A phenylalanine near the end of our target's chain is the only aromatic residue in the site we want to cover. Beside it lies a largely greasy, helical surface, with arginines toward one side. The target is an ArsR family transcriptional regulator from Microbacterium.

Here is its sequence: MSSLPKSKPQIGGALDRGVAEDLARTLRAVADPTRLQILSIILGSLDERATVSQLADALGLRQPTVTHHVRILLDDGFITRQQDGKLGWLSVDPARRGAIEDFLQ

And here is our starting minibinder, 78 residues long: SNNIIKFMKRVAYKIYDAAKELIKKLEKLLKKEGLSEDERKEIKELIDELKDEFDEFKDSFDKWFEKEERKLKGEKSQ

Modelled complex:
């Protein structure tokens, strides 16, 4: 049992708590204007990926500010990083894309 | 531009509504029989954290909206 499907509501008990905790995690990821813009930019970018430098340029922010928000998104599992030499490519985790897009629509 | 502000307002409203509904759901869960005292404490702590985070979310979005609306009018409102 190495993975769980995306939570579905069930009435009562621990499963309601699990659904609530999943929603809390999603809210923390998207409930910041900068992080919301980061996610939107990544999803709208070529090959649906971006580097910290590209995000900073698009947002008009300094890279440490962007790195702070990127770390939060990485730690909560909403984006992934794939290192290619010096470039760290950030993409939305496919398992989380639907939840993110529900708020972006 | 005005399109991004409209988009962000729509998304912020969805986030506010979802957060309020989540807090309500947790408050109902806290009142159910069968929870241990440890479980009740954990749920209460999550509720308190979410209420604090909700205030922070709202403040962050309000500041962002004020900043973006001033940019649209900034050259004229000096």
């Amino acid at each position: 049992m190495s993975s769980l499907p995306k939570s579905k509501p069930q009435i009562g008990g621990a499963l309601d708590r699990g659904v609530a905790e999943d929603l809390a995690r999603t809210l923390r990821a998207v409930a910041d204007p900068t992080r919301l813009q980061i996610l939107s930019i990544i999803l709208g970018s070529l090959d649906e990926r971006a580097t910290v430098s590209q995000l900073a340029d698009a947002l008009g922010l300094r890279q440490p500010t962007v790195t702070h928000h990127v770390r939060i998104l990485l730690d909560d599992g909403f984006i992934t990083r794939q290192q290619d030499g010096k470039l760290g490519w950030l993409s939305v985790d496919p398992a989380r894309r639907g939840a993110i897009e529900d708020f972006l629509q | 531009s005005n399109n991004i502000i409209k988009f962000m307002k729509r998304v912020a409203y969805k986030i506010y509504d979802a957060a309020k509904e989540l807090i309500k759901k947790l408050e109902k869960l806290l009142k159910k029989e069968g929870l241990s005292e440890d479980e009740r404490k954990e749920i209460k702590e999550l509720i308190d954290e979410l209420k604090d985070e909700f205030d922070e979310f709202k403040d962050s979005f309000d500041k962002w909206f004020e900043k973006e609306e001033r940019k649209l009018k900034g050259e004229k409102s000096q």

That phenylalanine is the target's Phe103, and the binder's first helix lies against it. The binder's second helix runs from the target's Arg17, past Arg28, to Pro33.

A script picks the edits, always in the binder. Each candidate is built on the best design so far, the incumbent, and its edits are kept only if it does better. All structures and binding effects here are predictions, not measurements, and may be mistaken.

## Candidate 1: position 26

With valine in place of Leu26, the binder is predicted to hold the target less firmly. Leucine rests on the target's Ala20, while valine, a carbon shorter, finds no lasting partner. The binder's Glu49 also loses its salt bridge to target Arg28. An alanine hardly protrudes, so the binder probably has to supply the reach.

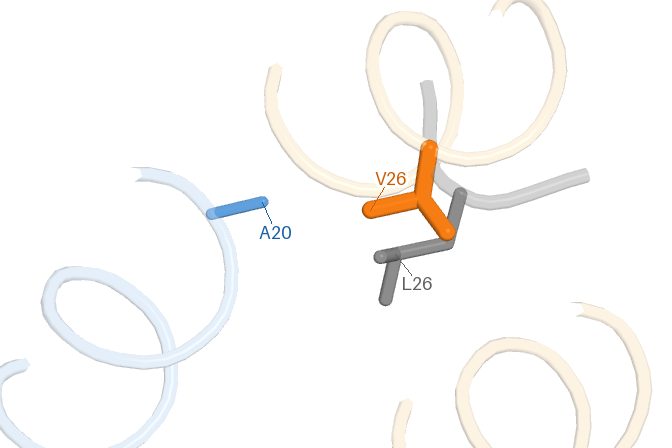
Valine in place of Leu26, with the old side chain gray, the new one orange and the target's Ala20 blue. The close-ups each come from a single predicted structure, whose polar contacts are dashed; a bond that most other predictions lack is treated as absent in the text.

## Candidate 2: positions 8, 14 and 53

It seems that the variant with leucine in place of Met8, threonine in place of Lys14 and tryptophan in place of Glu53 binds far less strongly than the incumbent, as modelled. Met8 sits against the target's Pro33, Leu36 and Gln37, Lys14 hydrogen-bonds to the end of the target's chain, and Glu53 pairs with target Arg28. The edited binder cannot be placed reliably, so we can't say which change hurts.

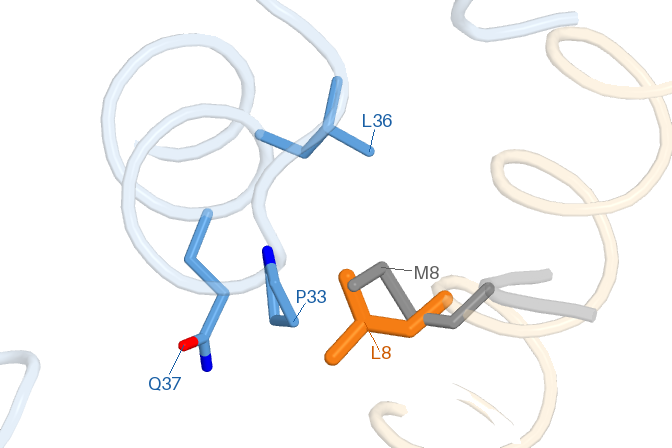
Leucine in place of Met8, beside the target's Pro33, Leu36 and Gln37.

## Candidate 3: positions 11, 19 and 61

In the presence of arginine in place of Val11, serine in place of Ala19 and lysine in place of Phe61, predicted binding appears greatly diminished. Val11 and Phe61 both cover the target's Leu36 and nonpolar neighbours, while Ala19 only grazes the target. No trustworthy arrangement emerges afterward. Putting charges on a greasy patch is a plausible cause, though no edit is isolated.

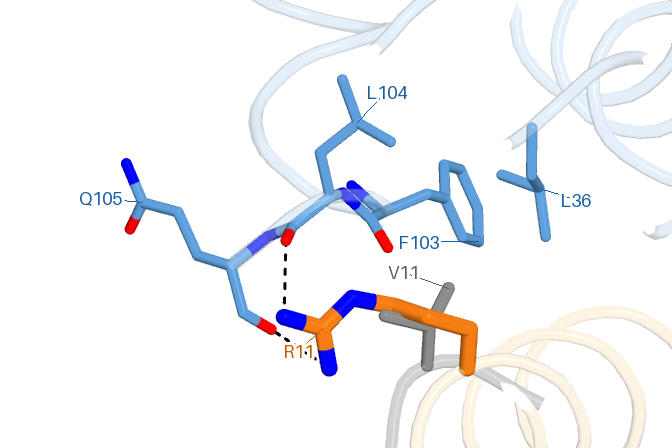
Arginine in place of Val11, near the target's Leu36, Phe103 and Leu104.

## Candidate 4: position 14

Following an edit that puts arginine in place of Lys14, the modelled complex is about equally stable. Lysine hydrogen-bonds to the target's backbone at Asp102 and Gln105, and arginine does so at Phe103 and Gln105. Both lean on the target's Phe103, so either long, positive side chain apparently serves. We keep lysine.

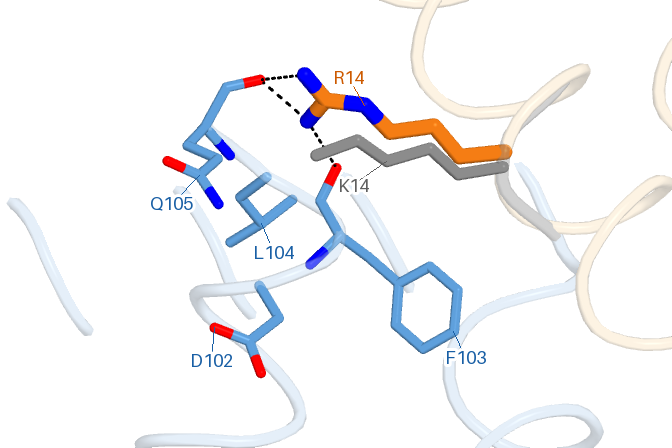
Arginine in place of Lys14, with the target's Asp102 through Gln105.

## Candidate 5: position 61

With tyrosine in place of Phe61, the binder is predicted to hold the target more firmly. The ring stays against the target's Ala31, Pro33 and Leu36, leaves Asp32, and gains a hydrogen bond to the backbone of Val30. The hydroxyl plausibly adds a polar anchor while preserving most of the packing.

The binder also shifts, bringing its Leu46 onto target Arg17 and its Leu50 onto target Leu23 while giving up some other contacts, so the benefit may be spread out. This becomes the incumbent.

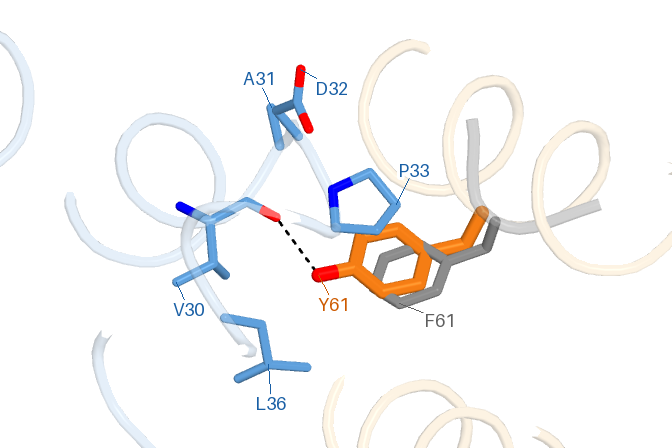
Tyrosine in place of Phe61, among the target's Val30, Ala31, Pro33 and Leu36.

## Candidate 6: positions 39, 42 and 45

The variant with methionine in place of Glu39, alanine in place of Glu42 and leucine in place of Glu45 is expected to bind less strongly than the incumbent. Positions 39 and 45 make no consistent contact before or after. Alanine touches the target's Arg17 but cannot keep glutamate's salt bridge. Packing changes elsewhere too, and three negative charges go at once, so we can't single out that bridge.

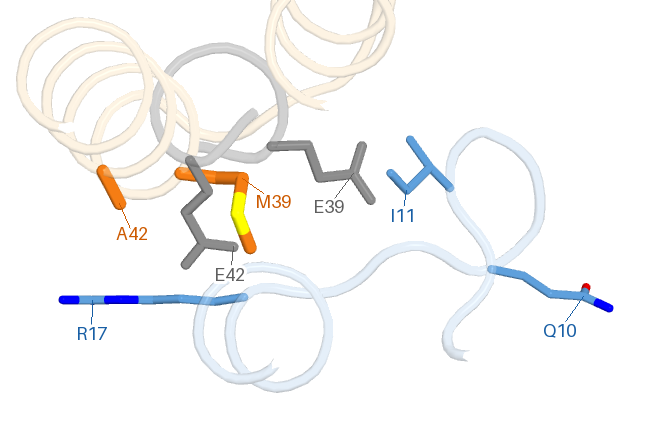
Alanine in place of Glu42 and methionine in place of Glu39, near the target's Gln10, Ile11 and Arg17.

## Candidate 7: positions 50, 53 and 57

Given phenylalanine in place of Leu50, aspartate in place of Glu53 and tyrosine in place of Phe57, computed binding appears diminished. The binder shifts, and position 50 trades the target's Leu23 for Leu27. Aspartate keeps the salt bridge to target Arg28 without glutamate's packing, and the ring at 57 leaves the target's Leu27 and Val30 for Ala31. Together, the new shapes may fit this helix less snugly.

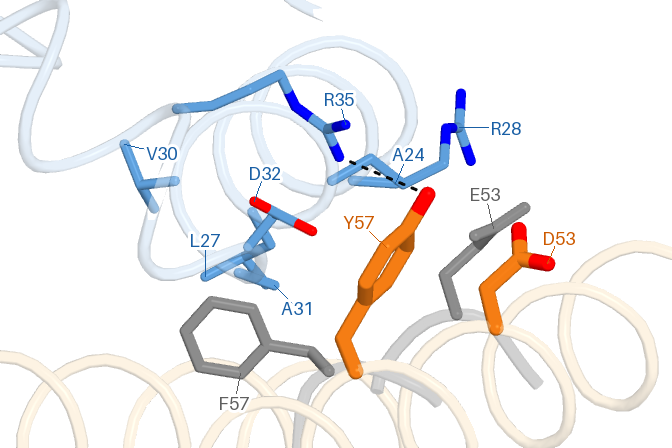
Tyrosine in place of Phe57 and aspartate in place of Glu53, along the target's Leu27, Arg28, Val30 and Ala31.

## Candidate 8: positions 39, 53 and 57

Following edits that put lysine in place of Glu39, tyrosine in place of Glu53 and methionine in place of Phe57, the predicted complex is less stable. Position 39 still has no regular partner. Tyrosine lies against the target's Arg28 without pairing charges, and position 57 again leaves the target's Leu27 and Val30. The binder's Ser60 also loses its hydrogen bond to the backbone of target Ala31. Any of these losses could contribute.

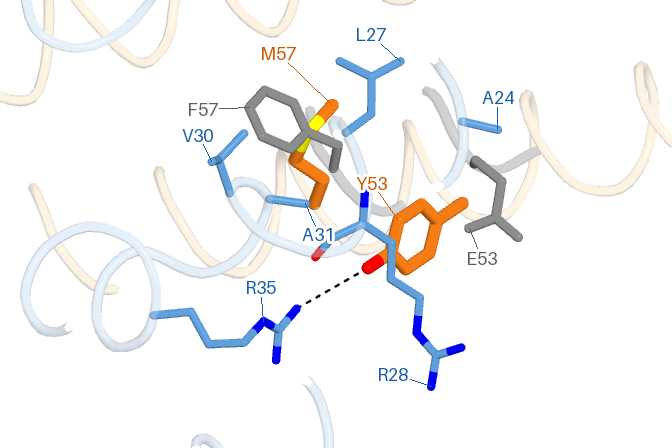
Tyrosine in place of Glu53 and methionine in place of Phe57, facing the target's Leu27, Arg28, Val30 and Ala31.

## Candidate 9: position 42

With leucine in place of Glu42, the binder is expected to hold the target less firmly. Leucine rests against the target's Arg17, but the salt bridge goes, and no other contact changes. In this incumbent, a branched hydrocarbon apparently fails to make up for what glutamate offers.

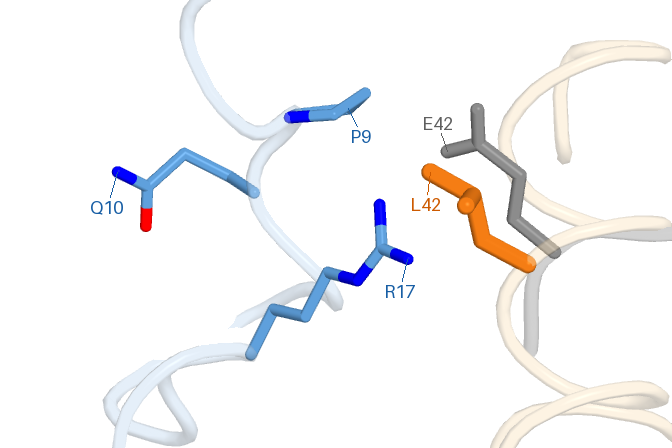
Leucine in place of Glu42, by the target's Pro9, Gln10 and Arg17.

## Candidate 10: position 39

It seems that the variant with aspartate in place of Glu39 binds about as strongly as the incumbent, by prediction. Glutamate has no settled contact, while aspartate, with the same charge, meets the target's Ile11. An extra contact need not bring a benefit, and we keep glutamate.

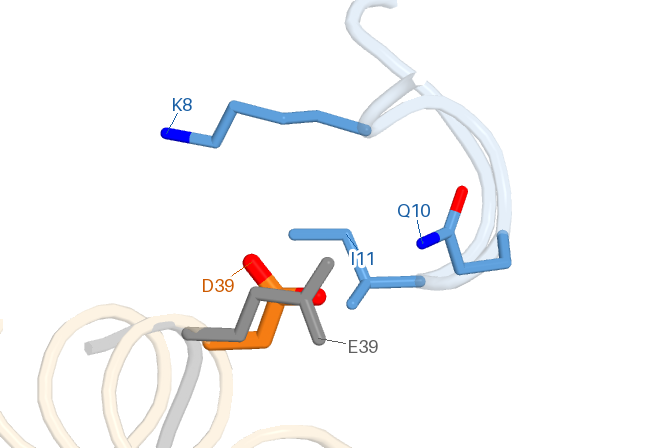
Aspartate in place of Glu39, near the target's Lys8, Gln10 and Ile11.

## Candidate 11: position 19

In the presence of lysine in place of Ala19, modelled binding appears essentially unaffected. Alanine just brushes the target's Leu23, whereas lysine reaches its Leu27, presumably using the hydrocarbon part of the side chain. Elsewhere, binder Ala18 gains target Phe103 while binder Val11 loses target Leu104, among other exchanges that may cancel out.

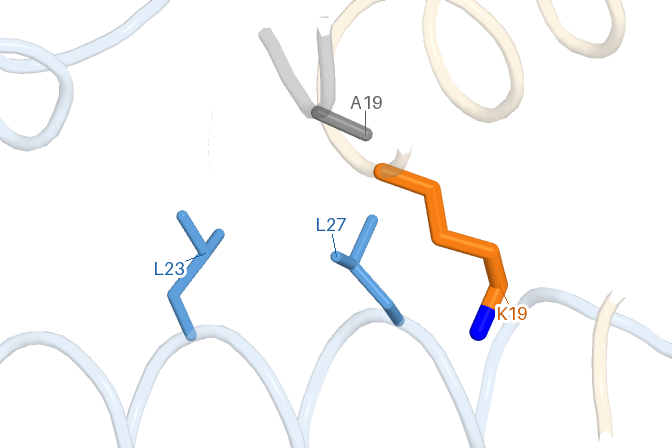
Lysine in place of Ala19, beside the target's Leu23 and Leu27.

## Candidate 12: positions 15, 22 and 61

Once we have leucine in place of Ile15, methionine in place of Leu22 and phenylalanine in place of Tyr61, the computed complex is about equally stable. Position 15 stays on the target's Phe103, and position 22 on the target's Val19, Ala20 and Leu23. Removing the hydroxyl costs the hydrogen bond to target Val30. Since tyrosine helps on its own, the other edits may be compensating, but the contacts don't settle how. Tyr61 stays.

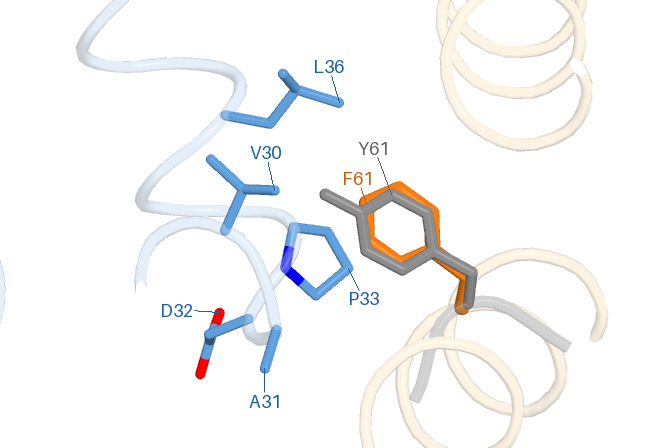
Phenylalanine in place of Tyr61, among the target's Val30, Ala31, Pro33 and Leu36.

## Candidate 13: position 49

With aspartate in place of Glu49, the binder is predicted to hold the target about as firmly. Glutamate touches the target's Ala24 and forms a salt bridge with its Arg28, and the shorter aspartate scarcely reaches either. That bridge seems dispensable here, perhaps because the binder's Glu53 pairs with the same arginine.

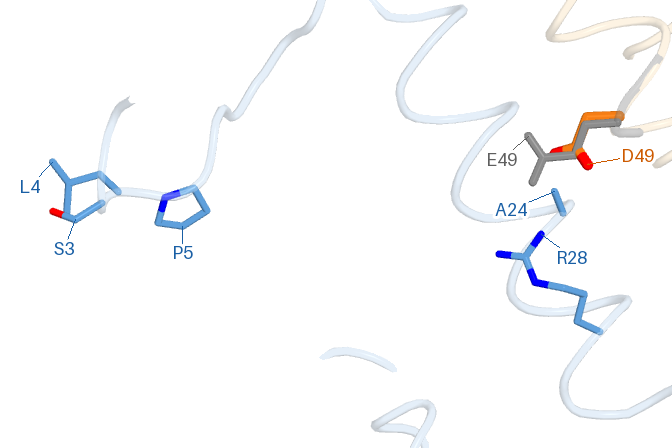
Aspartate in place of Glu49, opposite the target's Ala24 and Arg28.

## Candidate 14: position 53

The variant with glutamine in place of Glu53 seems, as modelled, to bind less strongly than the incumbent. Glutamine still lies on the target's Leu27 and Arg28, but the salt bridge disappears, and the binder's Phe7, Leu46 and Leu50 lose some packing. A polar side chain this large may need a charge pairing to earn its place.

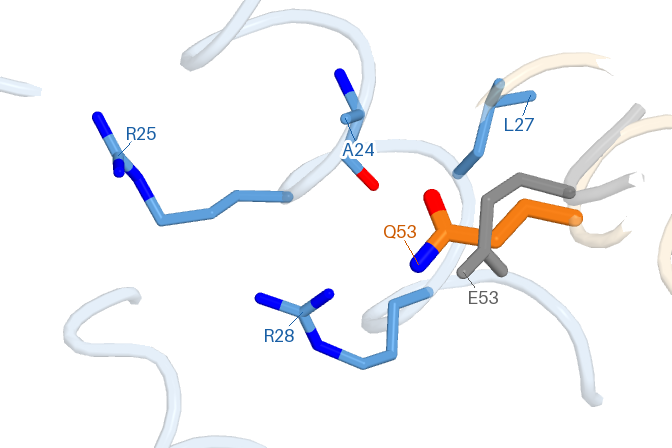
Glutamine in place of Glu53, near the target's Ala24, Leu27 and Arg28.

## Candidate 15: positions 15, 25 and 53

In the presence of leucine in place of Ile15, arginine in place of Lys25 and alanine in place of Glu53, predicted binding appears enhanced. Position 15 remains on the target's Phe103, and arginine only skims target Asp16, where lysine has no lasting contact. Alanine gives up the target's Arg28 and nestles against its Ala24 and Leu27, while binder Glu56 comes onto target Ala31.

So the salt bridge at 53 is not essential. A small nonpolar side chain may let the helices sit closer, although we can't credit any single edit. All three go into the new incumbent.

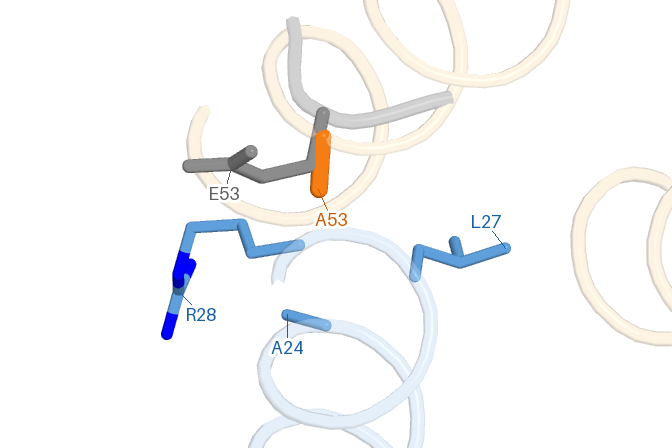
Alanine in place of Glu53, with the target's Ala24, Leu27 and Arg28.

## Candidate 16: position 60

Following an edit that puts glycine in place of Ser60, the modelled complex is far less stable. Serine hydrogen-bonds to the backbone of the target's Ala31, whereas glycine hardly meets the target. The whole binder moves, and its Met8 comes off the target's Pro33 and Gln37. Serine probably helps fix the alignment, and glycine may also loosen the binder's helix.

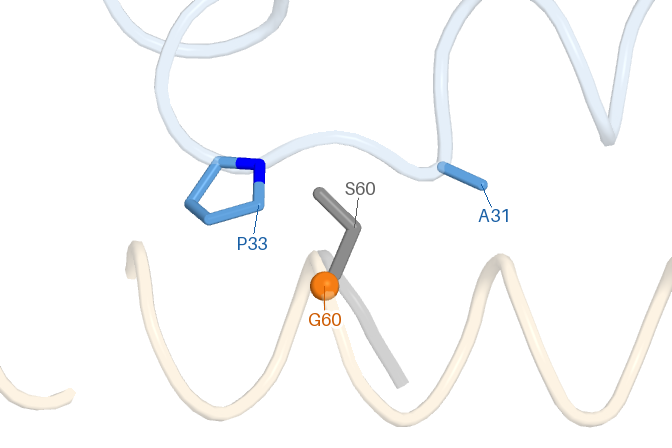
Glycine in place of Ser60, near the target's Ala31 and Pro33, with the old binder laid onto the new pose.

## Candidate 17: positions 25, 29 and 57

With histidine in place of Arg25, isoleucine in place of Leu29 and tyrosine in place of Phe57, the binder is expected to hold the target less firmly. Histidine loses the faint touch on target Asp16, and position 29 slides from the target's Ile11 to Gly12. Tyrosine keeps the target's Leu27 and Val30. Its hydroxyl may be unwelcome there, or the lost greasy contact at 29 may matter.

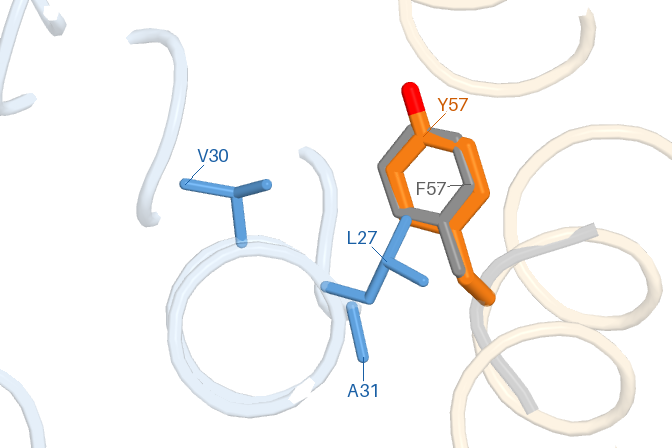
Tyrosine in place of Phe57, beside the target's Leu27, Val30 and Ala31.

## Candidate 18: positions 25, 43 and 56

It seems that the variant with glutamine in place of Arg25, leucine in place of Ile43 and glutamine in place of Glu56 binds far less strongly than the incumbent, by prediction. Position 25 drifts from target Asp16, position 43 has no regular target partner either way, and position 56 nearly lets go of target Ala31. The binder shifts, again pulling its Met8 off the target's Pro33 and Gln37. The modest changes at the edited positions don't explain so large a loss.

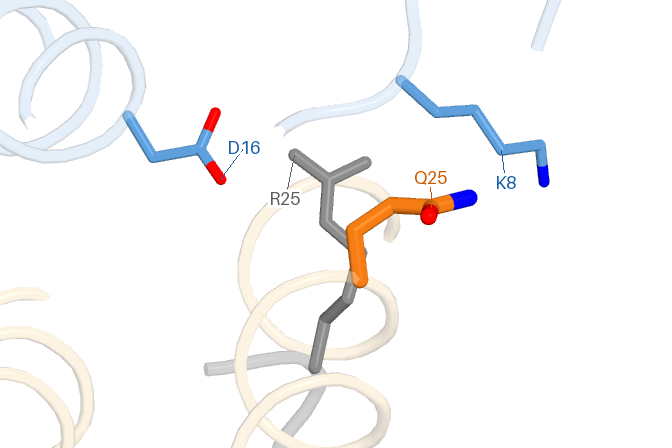
Glutamine in place of Arg25, near the target's Lys8 and Asp16.

## Candidate 19: position 42

In the presence of methionine in place of Glu42, computed binding appears largely unaffected. Methionine lies along the target's Arg17 without the salt bridge, and binder Leu46 loses target Ala20. A flexible, unbranched chain may follow the arginine better than leucine does, although the incumbent has also changed since that comparison. We keep glutamate.

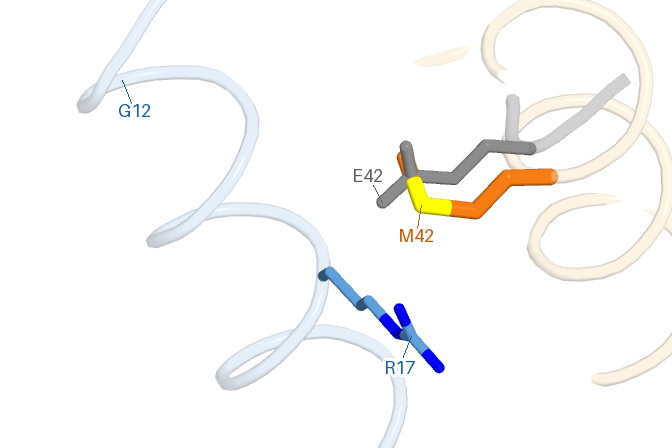
Methionine in place of Glu42, by the target's Gly12 and Arg17.

## What this target wants

Our best design is candidate 15, predicted to bind far more strongly than the start. It carries leucine in place of Ile15, arginine in place of Lys25, alanine in place of Glu53 and tyrosine in place of Phe61.

Here is its sequence: SNNIIKFMKRVAYKLYDAAKELIKRLEKLLKKEGLSEDERKEIKELIDELKDAFDEFKDSYDKWFEKEERKLKGEKSQ

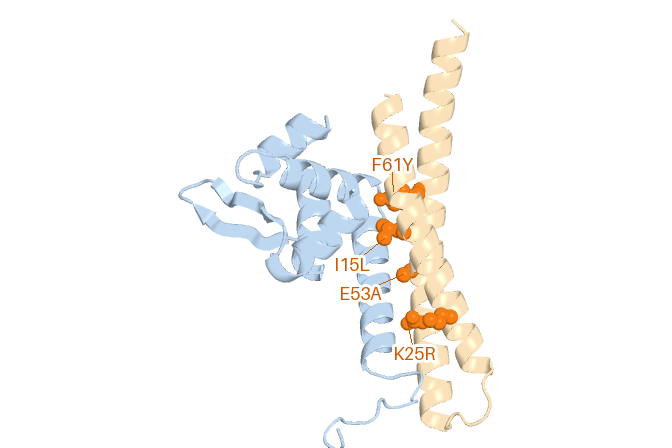
The final complex, with the target pale blue, the binder pale orange and the side chains that differ from the start as orange spheres.

The predictions favor a long nonpolar face on the binder. Its Phe7, Met8, Val11 and Leu15 cover the target's patch around Leu36, Phe103 and Leu104. Its Leu22, Leu46, Leu50 and Phe57 follow the target's helix from Arg17 to Val30, and leucine is preferred to valine at binder position 26.

They also favor hydrogen bonds to the target's backbone: binder Ser60 to target Ala31, binder Tyr61 to target Val30, and lysine or arginine at binder position 14 to the end of the target's chain.

Salt bridges are more negotiable. On the binder, position 42 takes glutamate or methionine, and 49 takes either acid. At 53, glutamate beats glutamine, yet the best design has alanine, introduced alongside other edits.

The predictions argue against glycine at binder position 60 and leucine at 42. More tentatively, because these edits come in groups, they discourage positive charges at 11 and 61, bulky rings at 53, and replacing Glu56 or Phe57.